# Substitutions in a minibinder against a Eubacteriales nuclease-domain protein

The target was the Phage-Barnase-EndoU-ColicinE5/D-RelE like nuclease 3 domain-containing protein from Eubacteriales.

Target sequence: MKYIDYVPDIIESPDYVGINPNEDGTESVELIKRYRDNILVGIKLDEENGYLYVSTMHDIQEGKINRRLHSGRIKEFSVDTKENK

Starting minibinder: QLLLEYFKLLQEIFKILKIKKEDFDPSGNINSKKKEKLYEFVKKNPKKFKKGFIFILTKKYDKDKALILAIRIYKDENGKIIVFIELQIKKSN

Modelled complex:
């Protein structure tokens, strides 16, 4: 309940995004957005049945975010602030 | 590849819908203006929706209850585009 109100905002404009393998060989999109709590949303594709679904949703500690940034597991999401080149 | 492609499409859909709880009536159906906006987007982008599109969010929040947000886009047996968006509370038993 608490986190579901944030899901549209997190999907539209996450602070960080990563595409990472799971232990079972599938891939996930990891979305993280900072509010008062930091919220992680994991999204998977069920290729056999053709649907996209939220596989996990929970808070995440600042230290974990920083470690994942340094390891390259996630990166800053920059949609419309980069009018580069 | 396929996951990223569908995720980007999901982002576009949410930007169109800008979903809020207030957008759903007591039966769980979304505001008709937002449903129409998504319908028009699907009509303008037939290749992106050739195989349809399904997104499901289930969140257990009580001992026996789950909140379900679903977006389903498909063609019926006559080829008519169907856009279905619902927010419901179901017993998760």

All structures and outcomes here were computed, and none was confirmed by measurement.

## Q11L/I54A/L57N

Q11, in the binder's first helix, hydrogen-bonded to the backbone of target I11. On the binder's first strand, I54 paired with target L52, and L57 touched target I4, V7 and V54. The mutant was predicted to bind far worse than the start. Its pose shifted, L11 lacked the hydrogen bond, and neither A54 nor N57 held steady contact. Stripping hydrophobic bulk from the strand probably contributed.

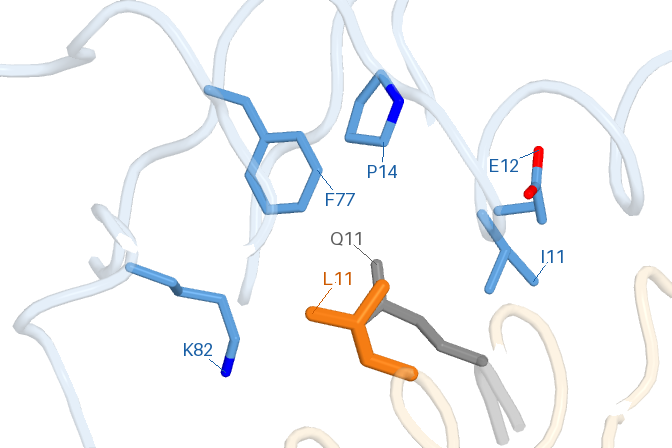
Q11L with target I11, F77 and K82, showing the old side chain in gray, the new in orange and target residues in blue. In every panel, a dashed line is a polar contact in that particular model; some don't hold up in repeat predictions, and the text doesn't count them.

## L2V/I19N

Binder helix residue L2 rested against target L45, and binder loop residue I19 against target P8. This mutant was expected to be a weaker binder than the start. Both contacts survived, but a shorter valine and a polar asparagine may have covered these nonpolar partners less well.

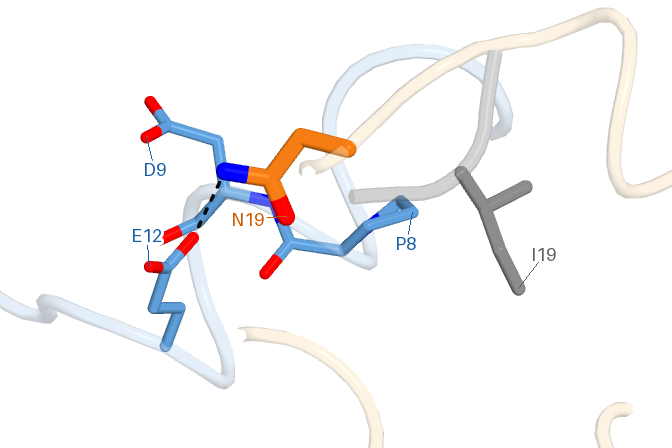
I19N beside target P8, D9 and E12.

## I19G/I56K

Binder I19 touched target P8, while binder I56 made backbone hydrogen bonds with target L52 and V54. Replacing both was predicted to be damaging. K56 preserved the strand pairing and reached target Y51, but G19 lost its contact. Uncovering the proline and loosening the loop may explain the cost.

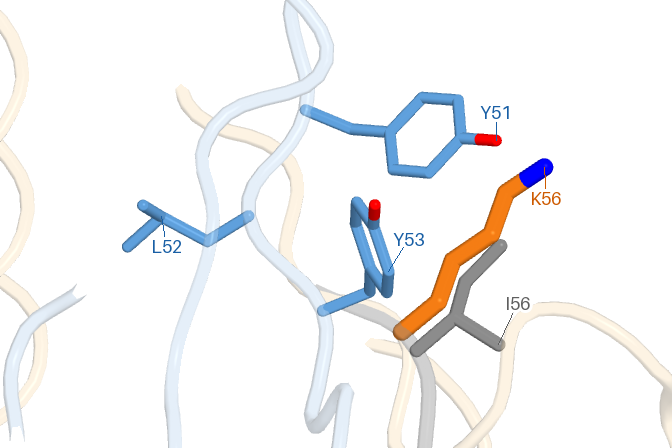
I56K with target Y51, L52 and Y53.

## L2F/I54N

Binder L2 contacted target L45, and binder I54 lay against target Y51. The mutant was predicted to bind worse than the start. F2 only grazed its partner, whereas N54 retained its contacts. A poorly fitting ring or a polar amide against the tyrosine could have been responsible.

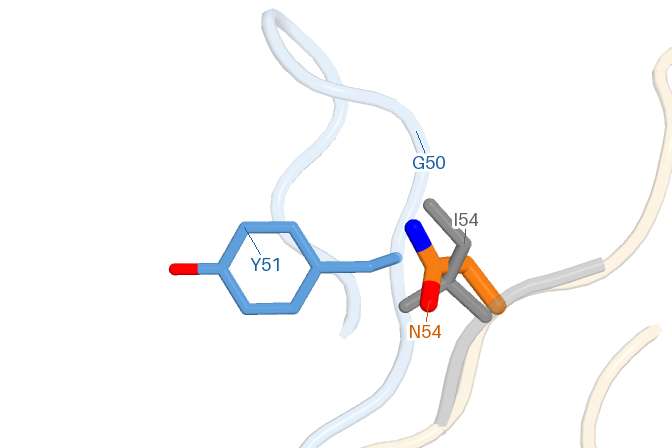
I54N near target G50 and Y51.

## L10P/I56M

L10, in the binder helix, sat against target I11 and L52, and binder I56 paired with the target strand. These substitutions were predicted to be severely damaging. The binder could not be placed reliably, leaving no contacts to interpret. Proline lacks a backbone hydrogen-bond donor and plausibly disrupted the helix.

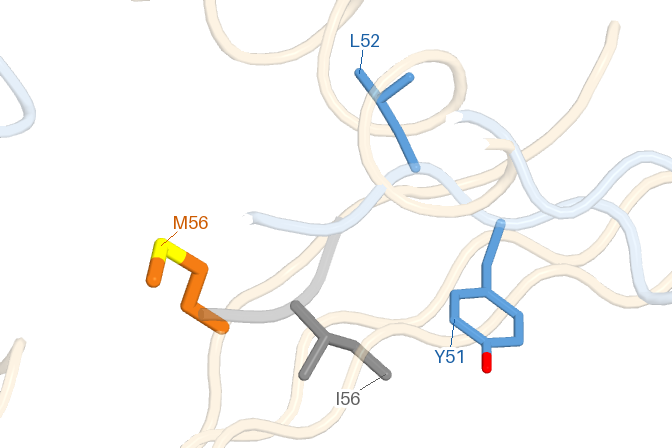
I56M laid onto the earlier design's pose, with target Y51 and L52.

## F14M/A70M

Binder helix residue F14 touched target P8 and I11, while A70, on the binder's second strand, had no lasting target contact. The mutant was predicted to bind better and became the running best. M14 kept both partners, and M70 stayed off the target, so the contacts did not explain the gain. A more adaptable side chain at 14 or better packing within the binder might have helped.

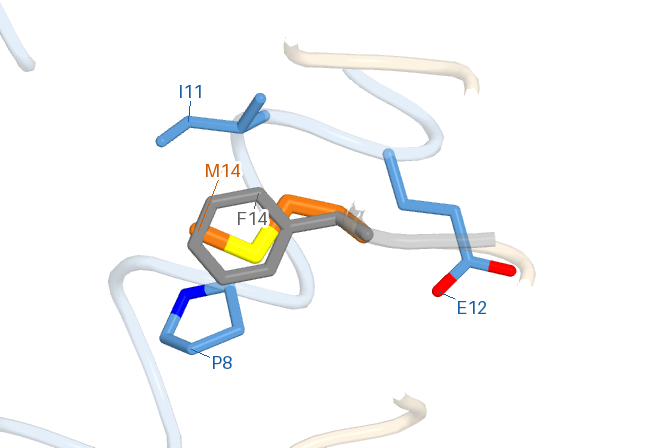
F14M with target P8, I11 and E12.

## L2Q/L3F

Binder L2 touched target L45, and binder L3 spanned target E27, S28, V29, K44 and L45. A weaker binder than the running best was expected from this pair. F3 additionally reached target I43 and L52, but Q2 lost steady contact. Either the lost leucine outweighed the extra contacts or the ring fitted awkwardly, it seemed.

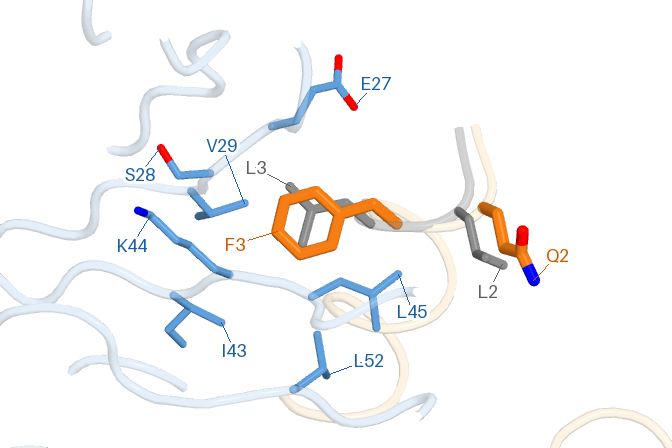
L2Q/L3F with target E27, V29, I43, L45 and L52.

## K15N/I19Y/F55V

Binder K15 touched target E12, and binder I19 met target I4 and P8. On the binder strand, F55 nestled among target I11, L52, Y53 and V54. The mutant was predicted to bind much worse. N15 still met target E12 and Y19 target P8, but V55 reached only target L52, and binder I56 lost its backbone bond to target V54. Shrinking the phenylalanine probably loosened the strand, although its effect was not isolated.

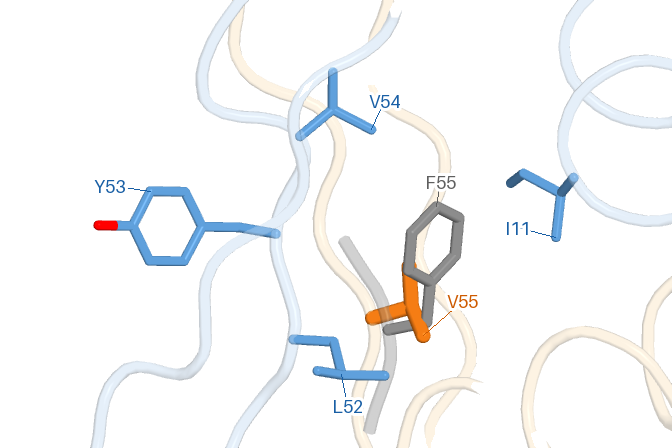
F55V with target I11, L52, Y53 and V54.

## L10E/T58V

Binder L10 contacted target I11 and L52, whereas binder T58 had no stable target partner. The result was expected to be a far weaker binder. No dependable pose emerged, most likely because a charged glutamate is costly to bury among hydrophobic side chains.

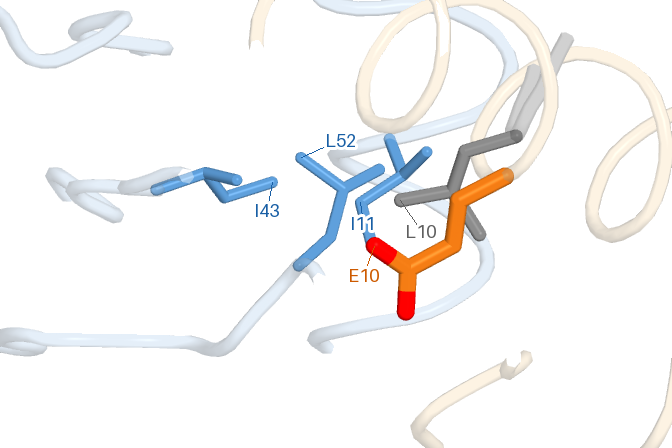
L10E laid onto the earlier design's pose, with target I11, I43 and L52.

## Y6K/L57V/K59Q

Binder helix residue Y6 touched target L45 and L52. Along the binder strand, L57 met target V7 and V54, and K59 met target Y3. The combination was predicted to be advantageous and joined F14M/A70M in the running best. K6 kept the tyrosine's partners, and V57 added target I4 and M57. Q59 hydrogen-bonded to the backbone of target M1, Y3 and I4. Valine suits a strand and glutamine can both donate and accept hydrogen bonds, so together they may have secured the target's N-terminal segment.

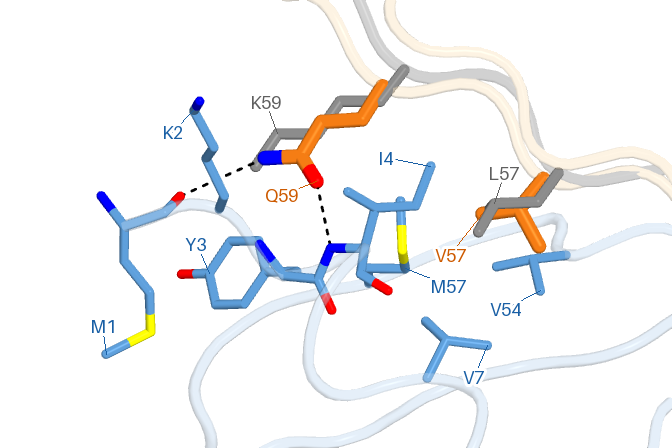
L57V/K59Q with target M1, Y3, I4, V7, V54 and M57.

## L2F/V57G

Binder L2 lay against target L45, and binder V57 among target I4, V7, V54 and M57. This mutant was predicted to bind far worse than the running best. F2 made only glancing contact, G57 merely brushed target V54, and binder Q59 lost its bond to target M1. Glycine probably left a hydrophobic gap and made the strand more flexible.

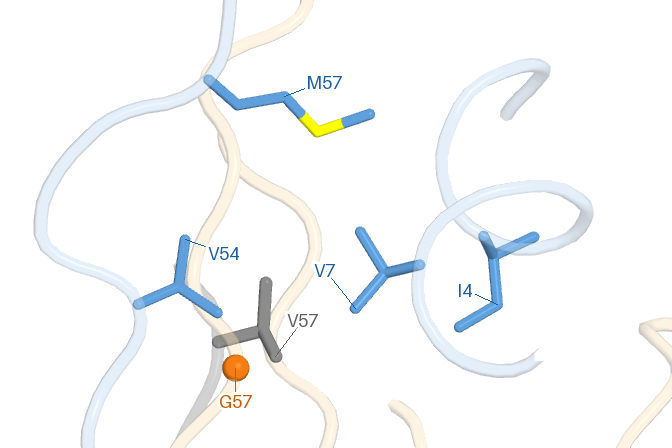
V57G with target I4, V7, V54 and M57.

## L10Y/K18M

Binder L10 sat against target I11 and L52, and binder loop residue K18 formed a salt bridge with target E12. The pair was predicted to be highly damaging. The binder's placement became uncertain. Tyrosine may have been too large for the leucine's site, and methionine could not supply the salt bridge.

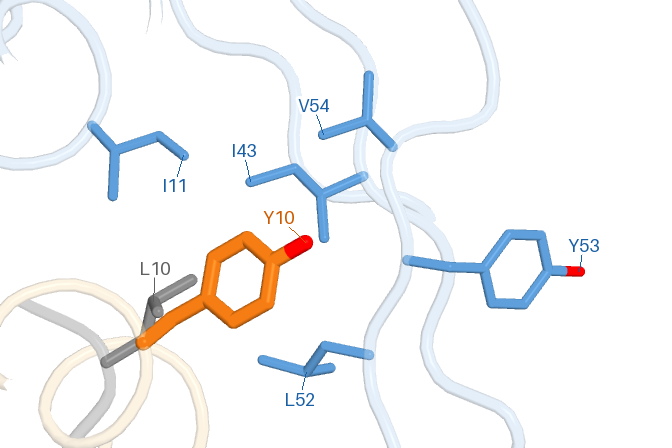
L10Y with target I11, I43, L52 and V54.

## V57L/Q59K

These substitutions restored two starting residues. Binder V57 had touched target I4, V7, V54 and M57, and binder Q59 had bonded to the target's N-terminal backbone. The reversal was predicted to bind worse. L57 retained only target V7 and V54, while K59 exchanged the N-terminal bonds for bonding to the backbone of target M57. Because binder K6 remained, this supported a benefit from V57 and Q59 as a pair, without separating them.

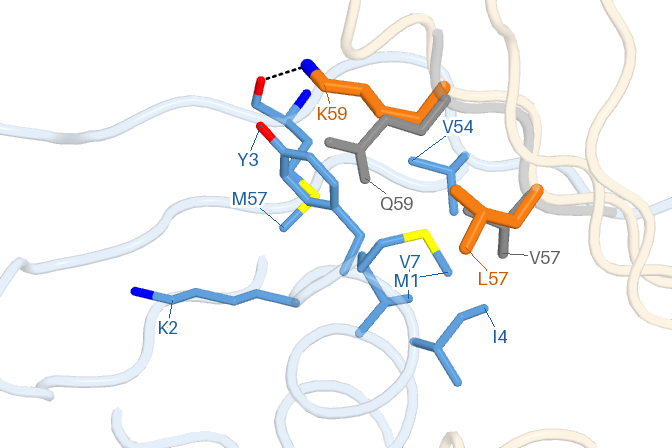
V57L/Q59K with target M1, Y3, I4, V7, V54 and M57.

## Q1K/L2M/I54F

Binder Q1 skimmed target E27, binder L2 met target L45, and binder I54 touched target Y51. The substitutions were predicted to be tolerated, with little change, and were not carried forward. K1 had no steady partner, while M2 and F54 preserved the earlier contacts, including the strand pairing. Both replacements apparently offered comparable nonpolar surface.

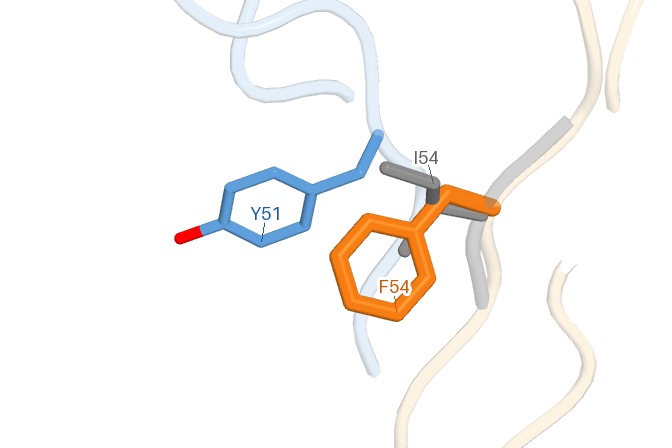
I54F beside target Y51.

## L10Y/K21R/Y61R

Binder L10 touched target I11 and L52, binder loop residue K21 formed a salt bridge with target D5, and binder strand residue Y61 met target K2. The mutant was expected to be a much weaker binder. R21 kept the bridge, but R61 lost contact. Y10 left target I11 and hydrogen-bonded to the backbone of target L52, which no longer paired with binder I54. The bulky tyrosine may therefore have disturbed the strand pairing.

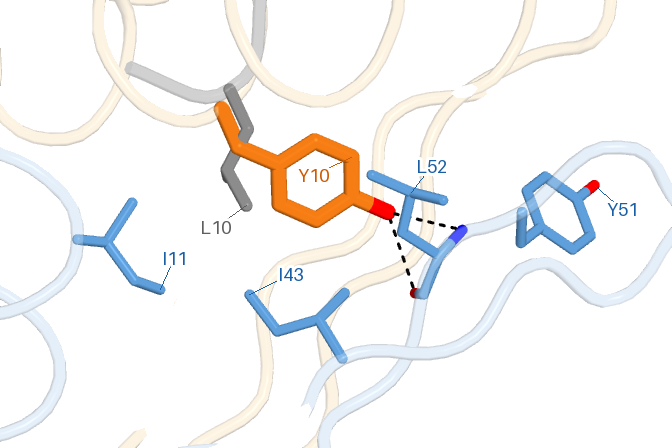
L10Y with target I11, I43, Y51 and L52.

## K6G/F55Y

Binder K6 lay along target L45 and L52, and binder F55 contacted target I11, L52, Y53 and V54. This mutant was predicted to bind far worse. G6 scarcely reached target L52, Y55 lost target Y53, and binder V57 and Q59 also lost contacts. Glycine could have destabilized the helix, or the added hydroxyl could have suited its nonpolar surroundings poorly.

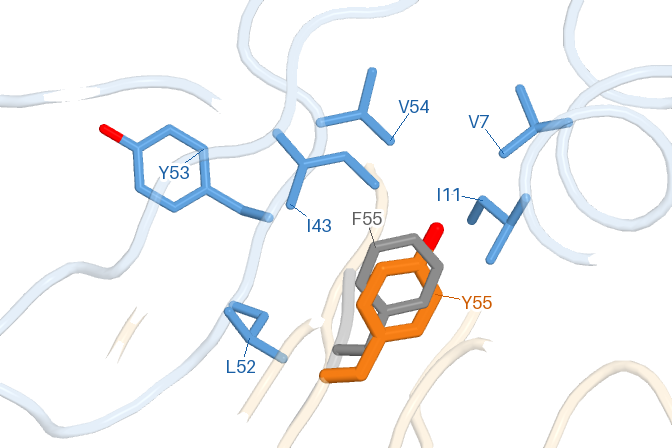
F55Y with target V7, I11, I43, L52, Y53 and V54.

## M14K/I56L

Binder M14 covered target P8, I11 and E12, while binder I56 touched target Y51 and paired with the target strand. Changing both was predicted to be very damaging. No trustworthy arrangement of the complex resulted. A charge against target P8 and I11 was a plausible cause, though leucine also favors strands less than isoleucine does.

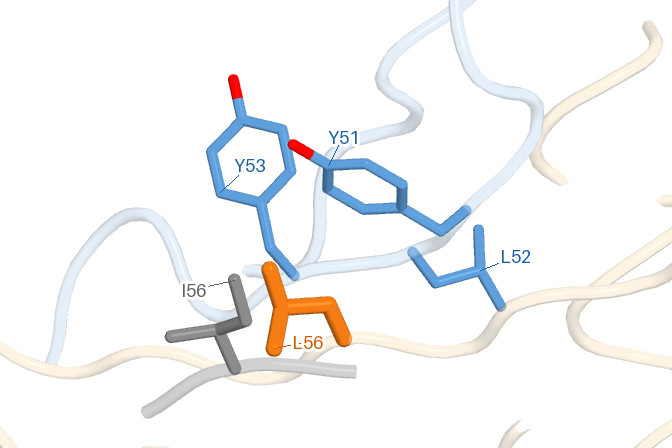
I56L with target Y51, L52 and Y53.

## I54L/Q59Y

Binder I54 touched target Y51, and binder Q59 bonded to the backbone of target M1, Y3 and I4. The mutant was expected to be a weaker binder than the running best. L54 kept its contacts. Y59 reached target V7 but hydrogen-bonded only to target I4, and binder V57 lost target I4 and M57. The ring probably crowded the valine while replacing only part of glutamine's bonding.

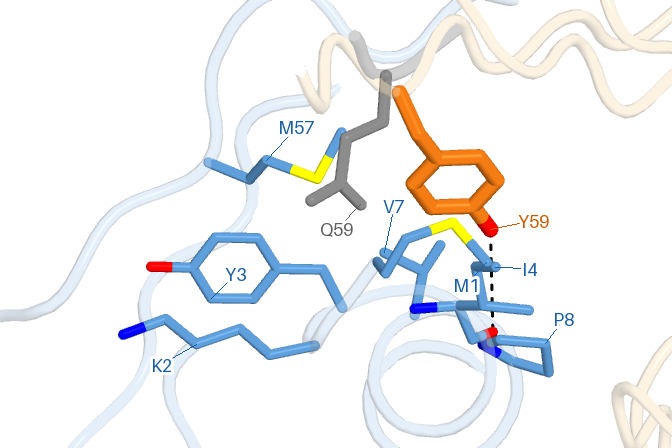
Q59Y with target M1, Y3, I4, V7 and M57.

## Y6K/F14M/L57V/K59Q/A70M

The overall best design carried these substitutions and was predicted to bind far better than the start.

Final sequence: QLLLEKFKLLQEIMKILKIKKEDFDPSGNINSKKKEKLYEFVKKNPKKFKKGFIFIVTQKYDKDKALILMIRIYKDENGKIIVFIELQIKKSN

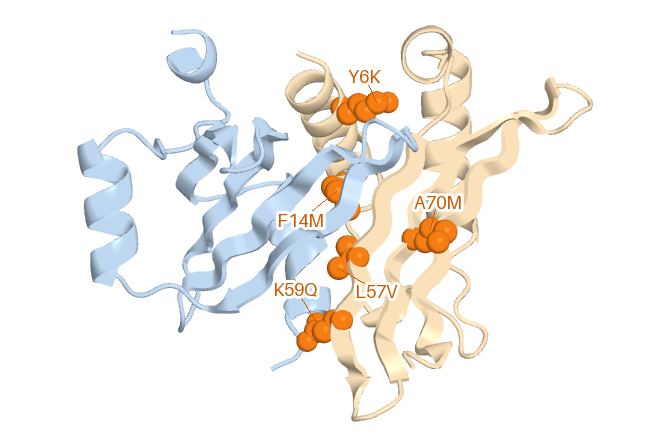
The whole final complex, with the target in pale blue, the binder in pale orange and side chains that differ from the start as orange spheres.

Since substitutions always came in groups, preferences at single positions remained inferences. The predictions favored a binder strand paired through positions 54 and 56 with target L52 and V54, beside a helix covering the hydrophobic surface around target I11 and L52. On the binder, they favored leucine at 10, a nonpolar methionine at 14, phenylalanine at 55, and a compact valine at 57 together with glutamine at 59 to bond with the target's N-terminal backbone.

Around that core, the predictions favored leucine or methionine at binder position 2, isoleucine at 19 and isoleucine or phenylalanine at 54, with loop lysines facing target D5 and E12. They disfavored proline, glutamate or tyrosine at binder position 10, lysine at 14, a smaller or hydroxyl-bearing side chain at 55, and glycine at 6, 19 or 57.